Engineer: The target is a PET hydrolase/cutinase-like domain-containing protein from Micromonosporaceae.

Target sequence: MLFSHGLTGSPERYAIALADWAAAGFVVAAPRYPYTNRYARPFRRADIVNQPADARYVIERVRRLDITRGDPLRARIDRDRVAAVGHSAGGYTTTGLFTAGHDPRLRSAVIMAGWQAPGAFAGPPAEMLFLQGTADPIVPVSMSRAVYARVPWTKAYILLKRESHGTYLRPGSPGYRKMRGAVVNFLRRTLHR

Starting nanobody, numbered sequentially along the chain: QVQLVESGGGSVQAGGSLRLSCAASGQPDYLYLMGWFRQAPGKEREGVAALNLVTEYPYYADSVKGRFTVSLDNAKNTVYLQMNSLKPEDTALYYCAATRLSRGRSGLNAPYDYWGQGTQVTVSA

In silico complex, binder last:
């Protein structure tokens, strides 16, 4: 799976969630986007428009590593089945991976508090899971509902009551276990078909 | 640091339109939210409209919904307030404001750190 962080985020901000997904048996790649991460110099918020292309590049690099390493977990990694997961601006990045002519290996997406990148959903069918905090003041429910409505494939939408903007990605949050369970179950179903 | 410069104020008759501009400089890429506030003589400053600069999600005070529209020109780091169907009650000094951080609040109730000097809008009956 490819995980994309939010604006001013980093992979380290999600470390416990990423570790839980890796412990559930998923190969996790979590790039640091150079102009929008926590440590960016310079910081360029408009560079998120380029992040879907960057994400495609990282997916291809992970595929090459999987082929060449002889990893004992290789039987659990299906090169023809890739998931993309993203929070906030990372959710935007994730939507941008599923436009016309998208990689047929992209079979699943998890979008957390995201909005839609330019381009309509098109190309090979994929399944999408949306997670949304009901108290999110940054990306309101109406925004994620609008993206959900545009998905032309199998999809699900989960509200996390009283959760805010990505608060459910922290283990101390009441919504963390529901988030983790939903994501792991969705990825197991969609990546092991 | 961040500097905000408003323009586009002026006088107009009731029912008319004006467009305000707020140009941001001094590391504007760190701004996540920009808003418009107004203060009439003898009244408290109130929020009018705001825009999330990343998602372009707009926020409006109830008194201006349907009449005012906030928008972004990202290339110019400029936020606009299109004011239509203006009323005498819209007469005020209009300020642009911005912040770099969401601290669990957004829209009109966010903590705004940077302020412009204001531009006058006068609506005649």
């Amino acid at each position: 799976m490819l995980f994309s962080h939010g604006l001013t985020g980093s992979p380290e901000r999600y470390a416990i969630a990423l570790a839980d997904w890796a412990a559930a048996g998923f190969v996790v790649a979590a790039p640091r986007y150079p102009y929008t991460n926590r440590y960016a110099r310079p910081f360029r918020r408009a560079d998120i428009v380029n992040q879907p292309a960057d994400a495609r590049y990282v997916i291809e690099r992970v595929r090459r590593l999987d082929i060449t390493r002889g990893d004992p977990l290789r039987a659990r990694i299906d090169r023809d089945r890739v998931a993309a997961v993203g929070h906030s601006a990372g959710g935007y990045t994730t939507t941008g991976l599923f436009t016309a002519g998208h990689d047929p290996r992209l079979r699943s997406a998890v979008i957390m508090a995201g909005w839609q990148a330019p381009g309509a959903f098109a190309g090979p069918p994929a399944e999408m899971l949306f997670l949304q905090g009901t108290a999110d003041p940054i990306v309101p429910v109406s925004m994620s509902r609008a993206v959900y409505a545009r998905v032309p494939w199998t999809k699900a939408y989960i509200l996390l009551k009283r959760e805010s903007h990505g608060t459910y990605l922290r283990p101390g949050s009441p919504g963390y276990r529901k988030m983790r369970g939903a994501v792991v179950n969705f990825l197991r179903r969609t990546l092991h078909r | 640091q961040v500097q905000l410069v408003e323009s586009g104020g002026g006088s107009v008759q009731a029912g008319g339109s004006l467009r305000l501009s707020c140009a941001a400089s001094g590391q504007p890429d760190y701004l996540y939210l920009m808003g418009w506030f107004r203060q009439a003589p003898g009244k408290e400053r109130e929020g009018v409209a705001a825009l999330n600069l990343v998602t372009e999600y707009p926020y409006y005070a109830d008194s201006v919904k349907g009449r005012f529209t906030v928008s972004l020109d990202n290339a110019k780091n400029t936020v606009y307030l299109q004011m239509n169907s203006l009323k005498p009650e819209d007469t005020a000094l209009y300020y642009c404001a911005a912040t770099r951080l969401s601290r669990g609040r957004s829209g009109l109730n966010a903590p705004y750190d940077y302020w412009g000097q204001g531009t006058q809008v006068t609506v005649s009956a």

Analyst: The structures and binding changes discussed here all come from computation, and none is a laboratory measurement.

Engineer: The first step mutates the binder's tyrosine 32 to glutamine, in CDR1. What happens?

Analyst: It is predicted to improve binding. Tyr32 rests against the target's Ile138, whereas Gln32 lies against the target's Leu7. A slimmer, flexible side chain may fit more easily between these loops. The mutation is carried forward.

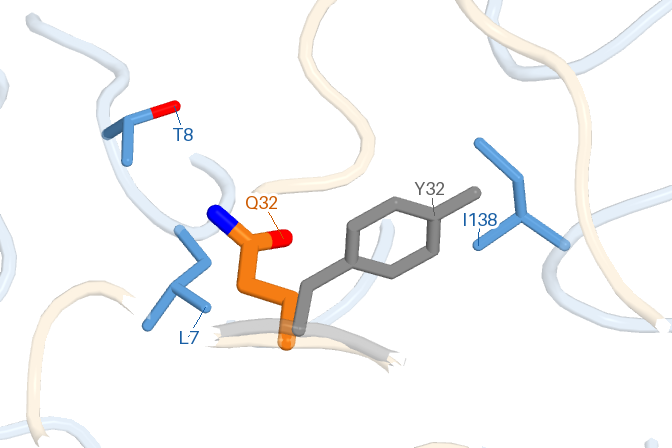
Tyrosine 32 to glutamine near the target's Leu7, Thr8 and Ile138, with the old side chain gray, the new one orange and target residues blue. In every panel, a dashed line is a polar contact in that particular model; the text goes by what most predictions agree on, which may be fewer bonds.

Engineer: What about leucine 31 to tryptophan in CDR1, with serine 106 to leucine in CDR3?

Analyst: The pair underperforms in silico and is dropped. Trp31 makes a backbone hydrogen bond to the target's Arg45, which Leu31 only grazes. But Leu106 keeps just Ile138 of the target's Pro137 and Ile138, while the binder's Leu53 leaves Arg45 and its Tyr59 loses a hydrogen bond to Pro137. The added bulk may unsettle neighboring contacts, though neither mutation can be singled out.

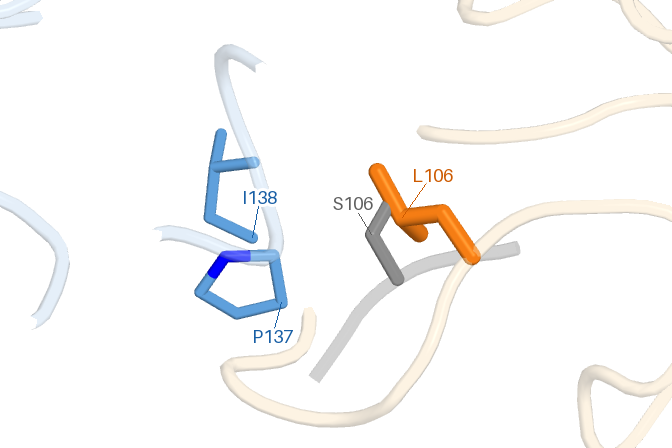
Serine 106 to leucine, with the target's Pro137 and Ile138.

Engineer: And leucine 31 to isoleucine, with threonine 55 to asparagine in CDR2?

Analyst: Together they outperform the best design so far in silico, and both stay. Ile31 forms the backbone hydrogen bond to the target's Arg45. Asn55 retains threonine's packing against the target's Trp115 and Met143, and its amide suits a new hydrogen bond to the Ile138 backbone. Either could contribute, apparently outweighing a new close approach between like charges, the binder's Arg103 and the target's Arg170.

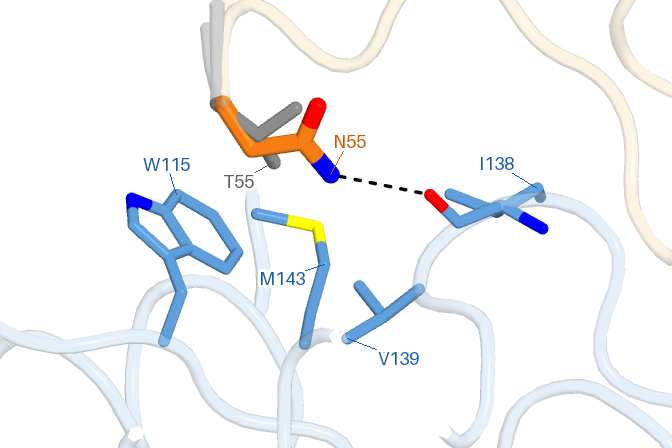
Threonine 55 to asparagine, with the target's Trp115, Ile138, Val139 and Met143.

Engineer: How does serine 106 to glycine fare?

Analyst: Predicted binding is about the same, so serine stays. Ser106 sits against the target's Pro137 and Ile138, while glycine merely brushes Pro137. The binder's Ser102 picks up Ile138 and its Arg103 moves away from the target's Arg170, which may offset the loss.

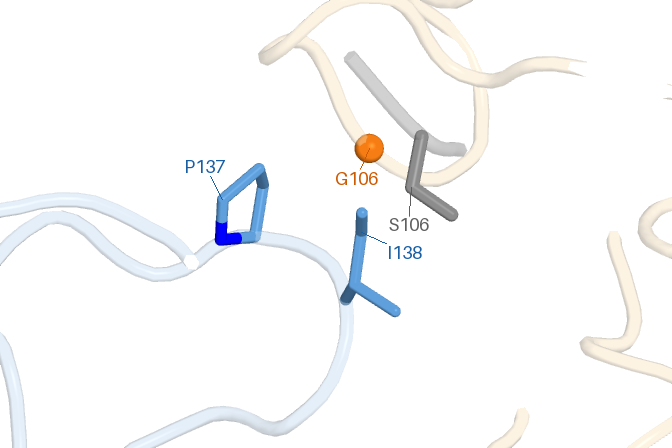
Serine 106 to glycine, beside the target's Pro137 and Ile138.

Engineer: Back in CDR1, what does tyrosine 30 to arginine do?

Analyst: It makes no clear difference in silico and is not kept. Both side chains lie against the target's Phe43, and arginine adds a hydrogen bond to the backbone of the target's Ala40. Its long stem seems able to replace the ring, but the extra bond brings no evident gain.

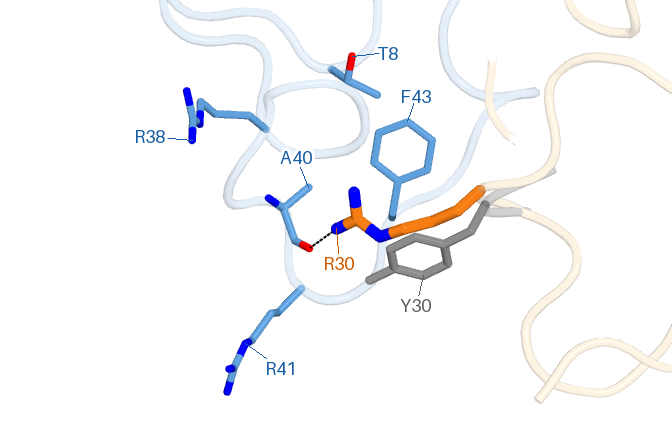
Tyrosine 30 to arginine, with the target's Thr8, Arg38, Ala40, Arg41 and Phe43.

Engineer: What follows from asparagine 55 to aspartate?

Analyst: It is predicted to impair binding severely, so asparagine remains. Asn55 touches the target's Trp115 and Met143 and bonds to the Ile138 backbone. With aspartate, the complex cannot be placed reliably enough to describe new contacts. The shape is nearly identical, so a plausible cause is the cost of putting a negative charge among hydrophobic side chains.

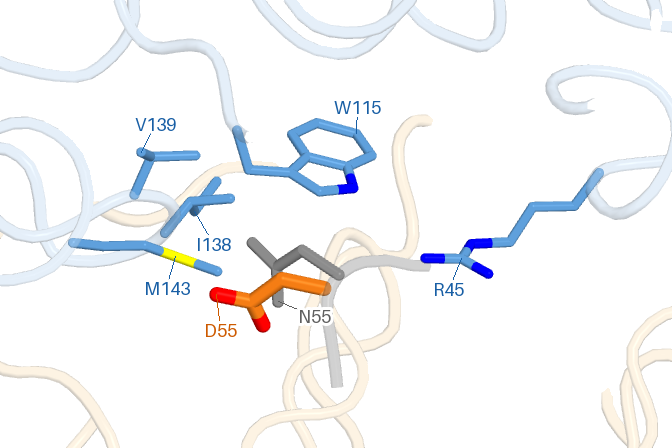
Asparagine 55 to aspartate, with the target's Arg45, Trp115, Ile138, Val139 and Met143.

Engineer: And proline 28 to valine, in CDR1?

Analyst: The prediction is essentially unchanged, and proline stays. Pro28 makes a backbone hydrogen bond to the target's Arg45, while Val28 hardly reaches it. That bond appears dispensable, perhaps because other binder residues still hold Arg45.

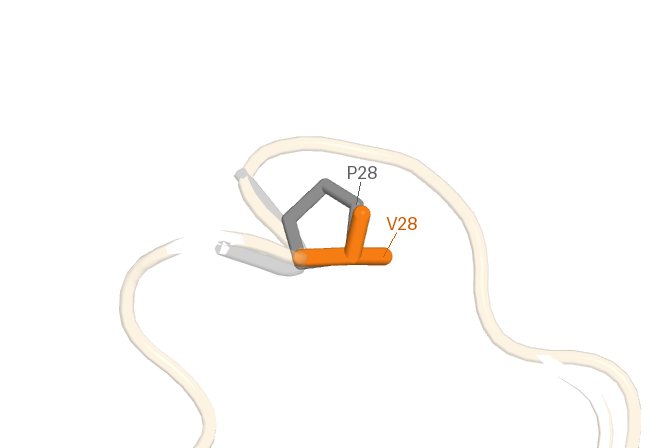
Proline 28 to valine, with no target residue close enough to draw.

Engineer: What about tyrosine 112 to arginine, in CDR3?

Analyst: This outperforms the best design so far in silico and is carried forward. Neither residue has a lasting contact with the target, so any effect is probably indirect. The binder's Tyr57 gains a hydrogen bond to the target's Ser142, its Arg103 leaves the target's Arg170, and its Ser106 lets go of Pro137. CDR3 may settle differently, but the contacts do not establish the cause.

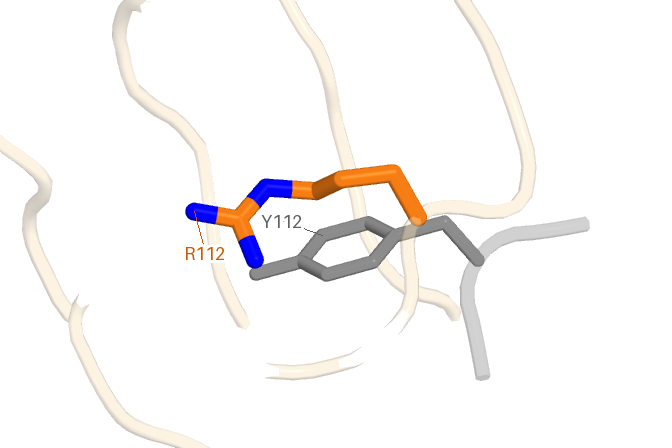
Tyrosine 112 to arginine, with no target residue within drawing range.

Engineer: How does serine 106 to aspartate compare?

Analyst: It is predicted to impair binding and is discarded. Ser106 rests on the target's Ile138, whereas aspartate only skims Pro137 and Ile138, and the binder's Tyr57 loses its bond to Ser142. Since glycine is tolerated here, the trouble is more likely a charge beside a nonpolar loop than the loss of serine.

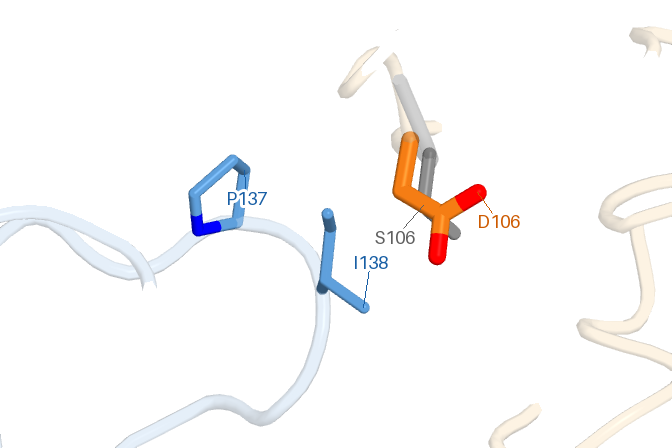
Serine 106 to aspartate, next to the target's Pro137 and Ile138.

Engineer: And isoleucine 31 to aspartate?

Analyst: That underperforms in silico, so isoleucine stays. The backbone bond from Ile31 to the target's Arg45 disappears, Asp31 finds no stable partner, and the pose shifts. The binder's Pro28 and Asp29 also lose backbone bonds to Arg45, while its Tyr30 gains contact with the target's Leu7 and Thr8. A nearby arginine does not guarantee a salt bridge, and a hydrophobic residue here may help shape CDR1.

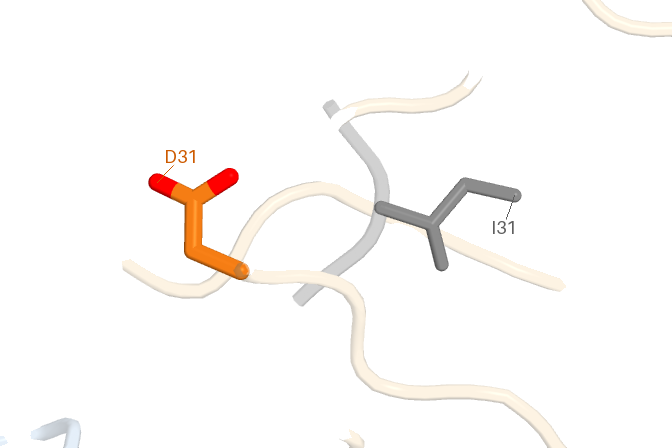
Isoleucine 31 to aspartate, with the old binder laid onto the new pose and no target residue close enough to draw.

Engineer: In CDR2, what does tyrosine 57 to threonine do?

Analyst: Predicted binding falls sharply, and the mutation is dropped. Tyr57 covers the target's Pro140 and Met143 and hydrogen bonds to Ser142, where a loop runs into a helix. Threonine loses the bond and scarcely reaches the other two residues. It has a hydroxyl but seems too short for this surface.

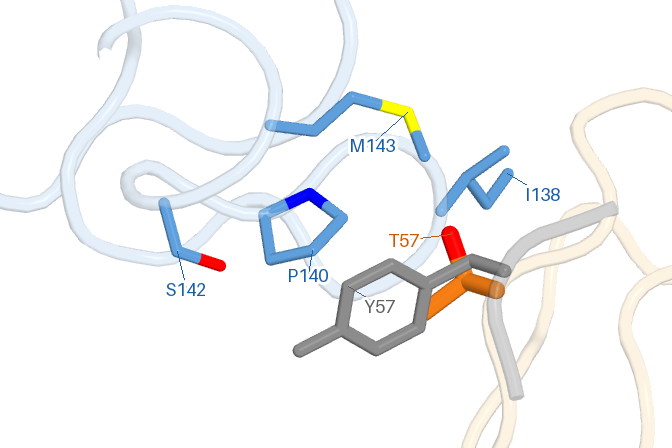
Tyrosine 57 to threonine, with the target's Ile138, Pro140, Ser142 and Met143.

Engineer: What about arginine 100 to leucine, in CDR3?

Analyst: The two designs perform about equally in silico, and arginine is retained. Neither side chain engages the target consistently, which fits the lack of an effect.

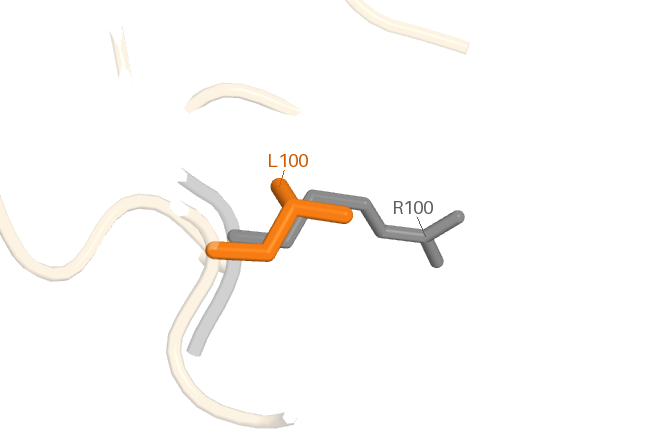
Arginine 100 to leucine, with no target residue near enough to show.

Engineer: And proline 28 to alanine together with aspartate 29 to isoleucine?

Analyst: This CDR1 pair is predicted to impair binding greatly and is not kept. Ala28 loses proline's backbone bond to the target's Arg45. Ile29 keeps the target's Phe43 and its own backbone bond to Arg45, but loses aspartate's packing against Arg44 and its bond to the Arg45 backbone. Valine's neutral result at 28 casts suspicion on position 29, where an acid suits the neighboring arginines, but neither mutation is tested alone.

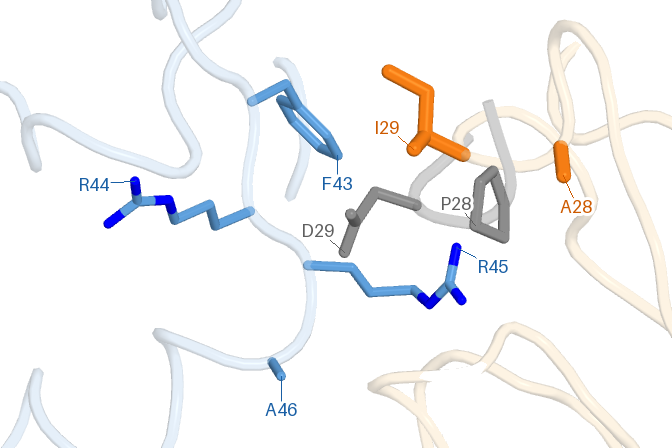
Aspartate 29 to isoleucine and proline 28 to alanine, with the target's Phe43, Arg44, Arg45 and Ala46.

Engineer: How about leucine 53 to glycine in CDR2, with glycine 104 to leucine in CDR3?

Analyst: They underperform by a wide margin in silico, and both are dropped. Leu53 leans on the target's Arg45, which glycine barely reaches. Leu104 gains packing on the target's Ile138, but the binder's Ser106 loses it. The binder's Val54 also leaves Arg45, and its Asp29 loses a backbone bond there. Lost support for Arg45, crowding in CDR3, or both could be responsible.

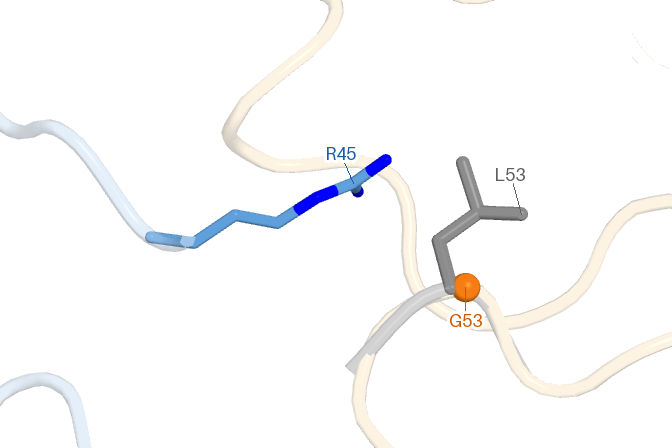
Leucine 53 to glycine, with the target's Arg45.

Engineer: What happens with valine 54 to isoleucine and asparagine 55 to proline, both in CDR2?

Analyst: Predicted binding holds roughly level, so neither is adopted. Ile54 keeps valine's contacts with the target's Leu7, Arg45 and Trp115 and adds Ile48. Pro55 keeps Trp115 and Met143, trading the Ile138 hydrogen bond for packing against Val139. The binder's Tyr57 also loses its Ser142 bond. Extra nonpolar contact may compensate for the missing bonds.

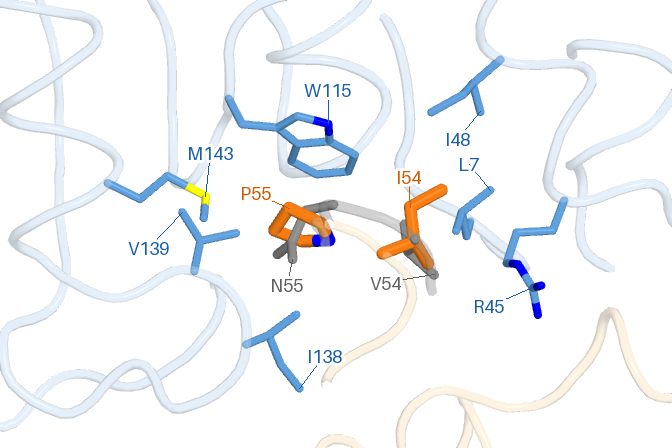
Valine 54 to isoleucine and asparagine 55 to proline, with the target's Leu7, Arg45, Ile48, Trp115, Ile138, Val139 and Met143.

Engineer: And leucine 53 to valine?

Analyst: There is little change in silico, and leucine stays. Valine still lies against the target's Arg45, and the binder's Asp29 adds packing there. A smaller hydrophobic side chain seems sufficient.

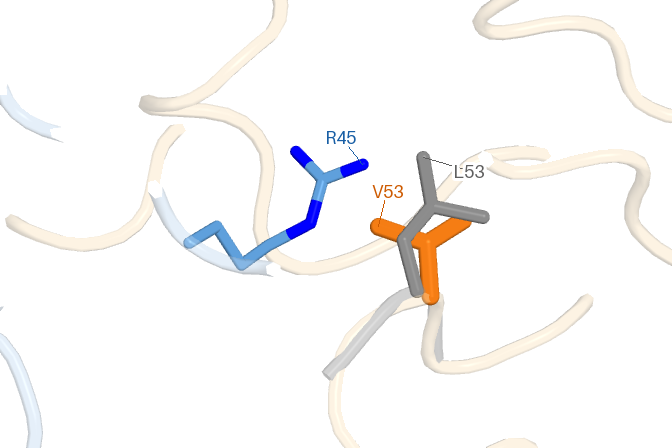
Leucine 53 to valine, beside the target's Arg45.

Engineer: What does tyrosine 57 to isoleucine do?

Analyst: It is predicted to impair binding, though less than threonine does, and tyrosine remains. Isoleucine preserves packing on the target's Pro140 and Met143 but cannot hydrogen bond to Ser142. The comparison suggests that covering this surface matters, with tyrosine's broad ring or hydroxyl adding something more.

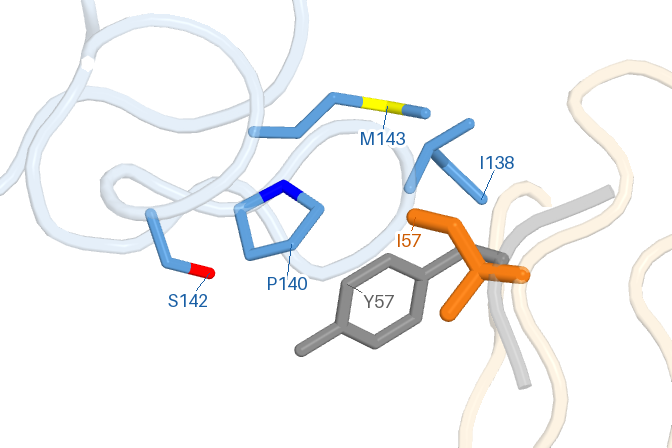
Tyrosine 57 to isoleucine, with the target's Ile138, Pro140, Ser142 and Met143.

Engineer: Which design comes out best overall?

Analyst: The one combining tyrosine 32 to glutamine, leucine 31 to isoleucine, threonine 55 to asparagine and tyrosine 112 to arginine. It far outperforms the starting nanobody in silico, with a confidently predicted interface.

Its sequence is: QVQLVESGGGSVQAGGSLRLSCAASGQPDYIQLMGWFRQAPGKEREGVAALNLVNEYPYYADSVKGRFTVSLDNAKNTVYLQMNSLKPEDTALYYCAATRLSRGRSGLNAPRDYWGQGTQVTVSA

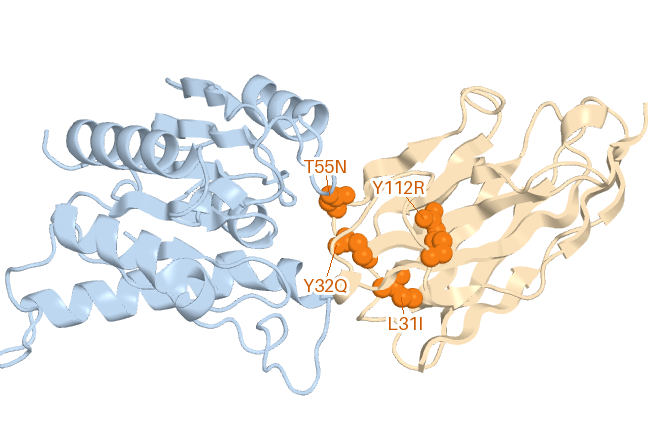
The whole final complex, with the target pale blue, the binder pale orange and side chains that differ from the start as orange spheres.

Engineer: So what does this target want from a binder?

Analyst: The predictions favor holding two regions. Around the target's Phe43, Arg44 and Arg45, they favor CDR1 backbone hydrogen bonds, aspartate at binder position 29, isoleucine at 31, a long or aromatic side chain at 30, and leucine or valine at 53. The binder's framework Asn74 also bonds to Arg45.

Across the target's Trp115 and the stretch from Ile138 to Met143, they favor a branched hydrophobic residue at binder position 54, a compact uncharged one such as asparagine at 55, tyrosine at 57, and serine or glycine at 106. Glutamine at 32 and arginine at 112 are also preferred, the latter without direct contact.

They disfavor aspartate at 31, 55 or 106 and smaller side chains at 57. On the evidence of paired mutations only, they also argue against replacing Asp29 with a hydrophobic residue, stripping the side chain from 53, or adding bulk at 104 or 106.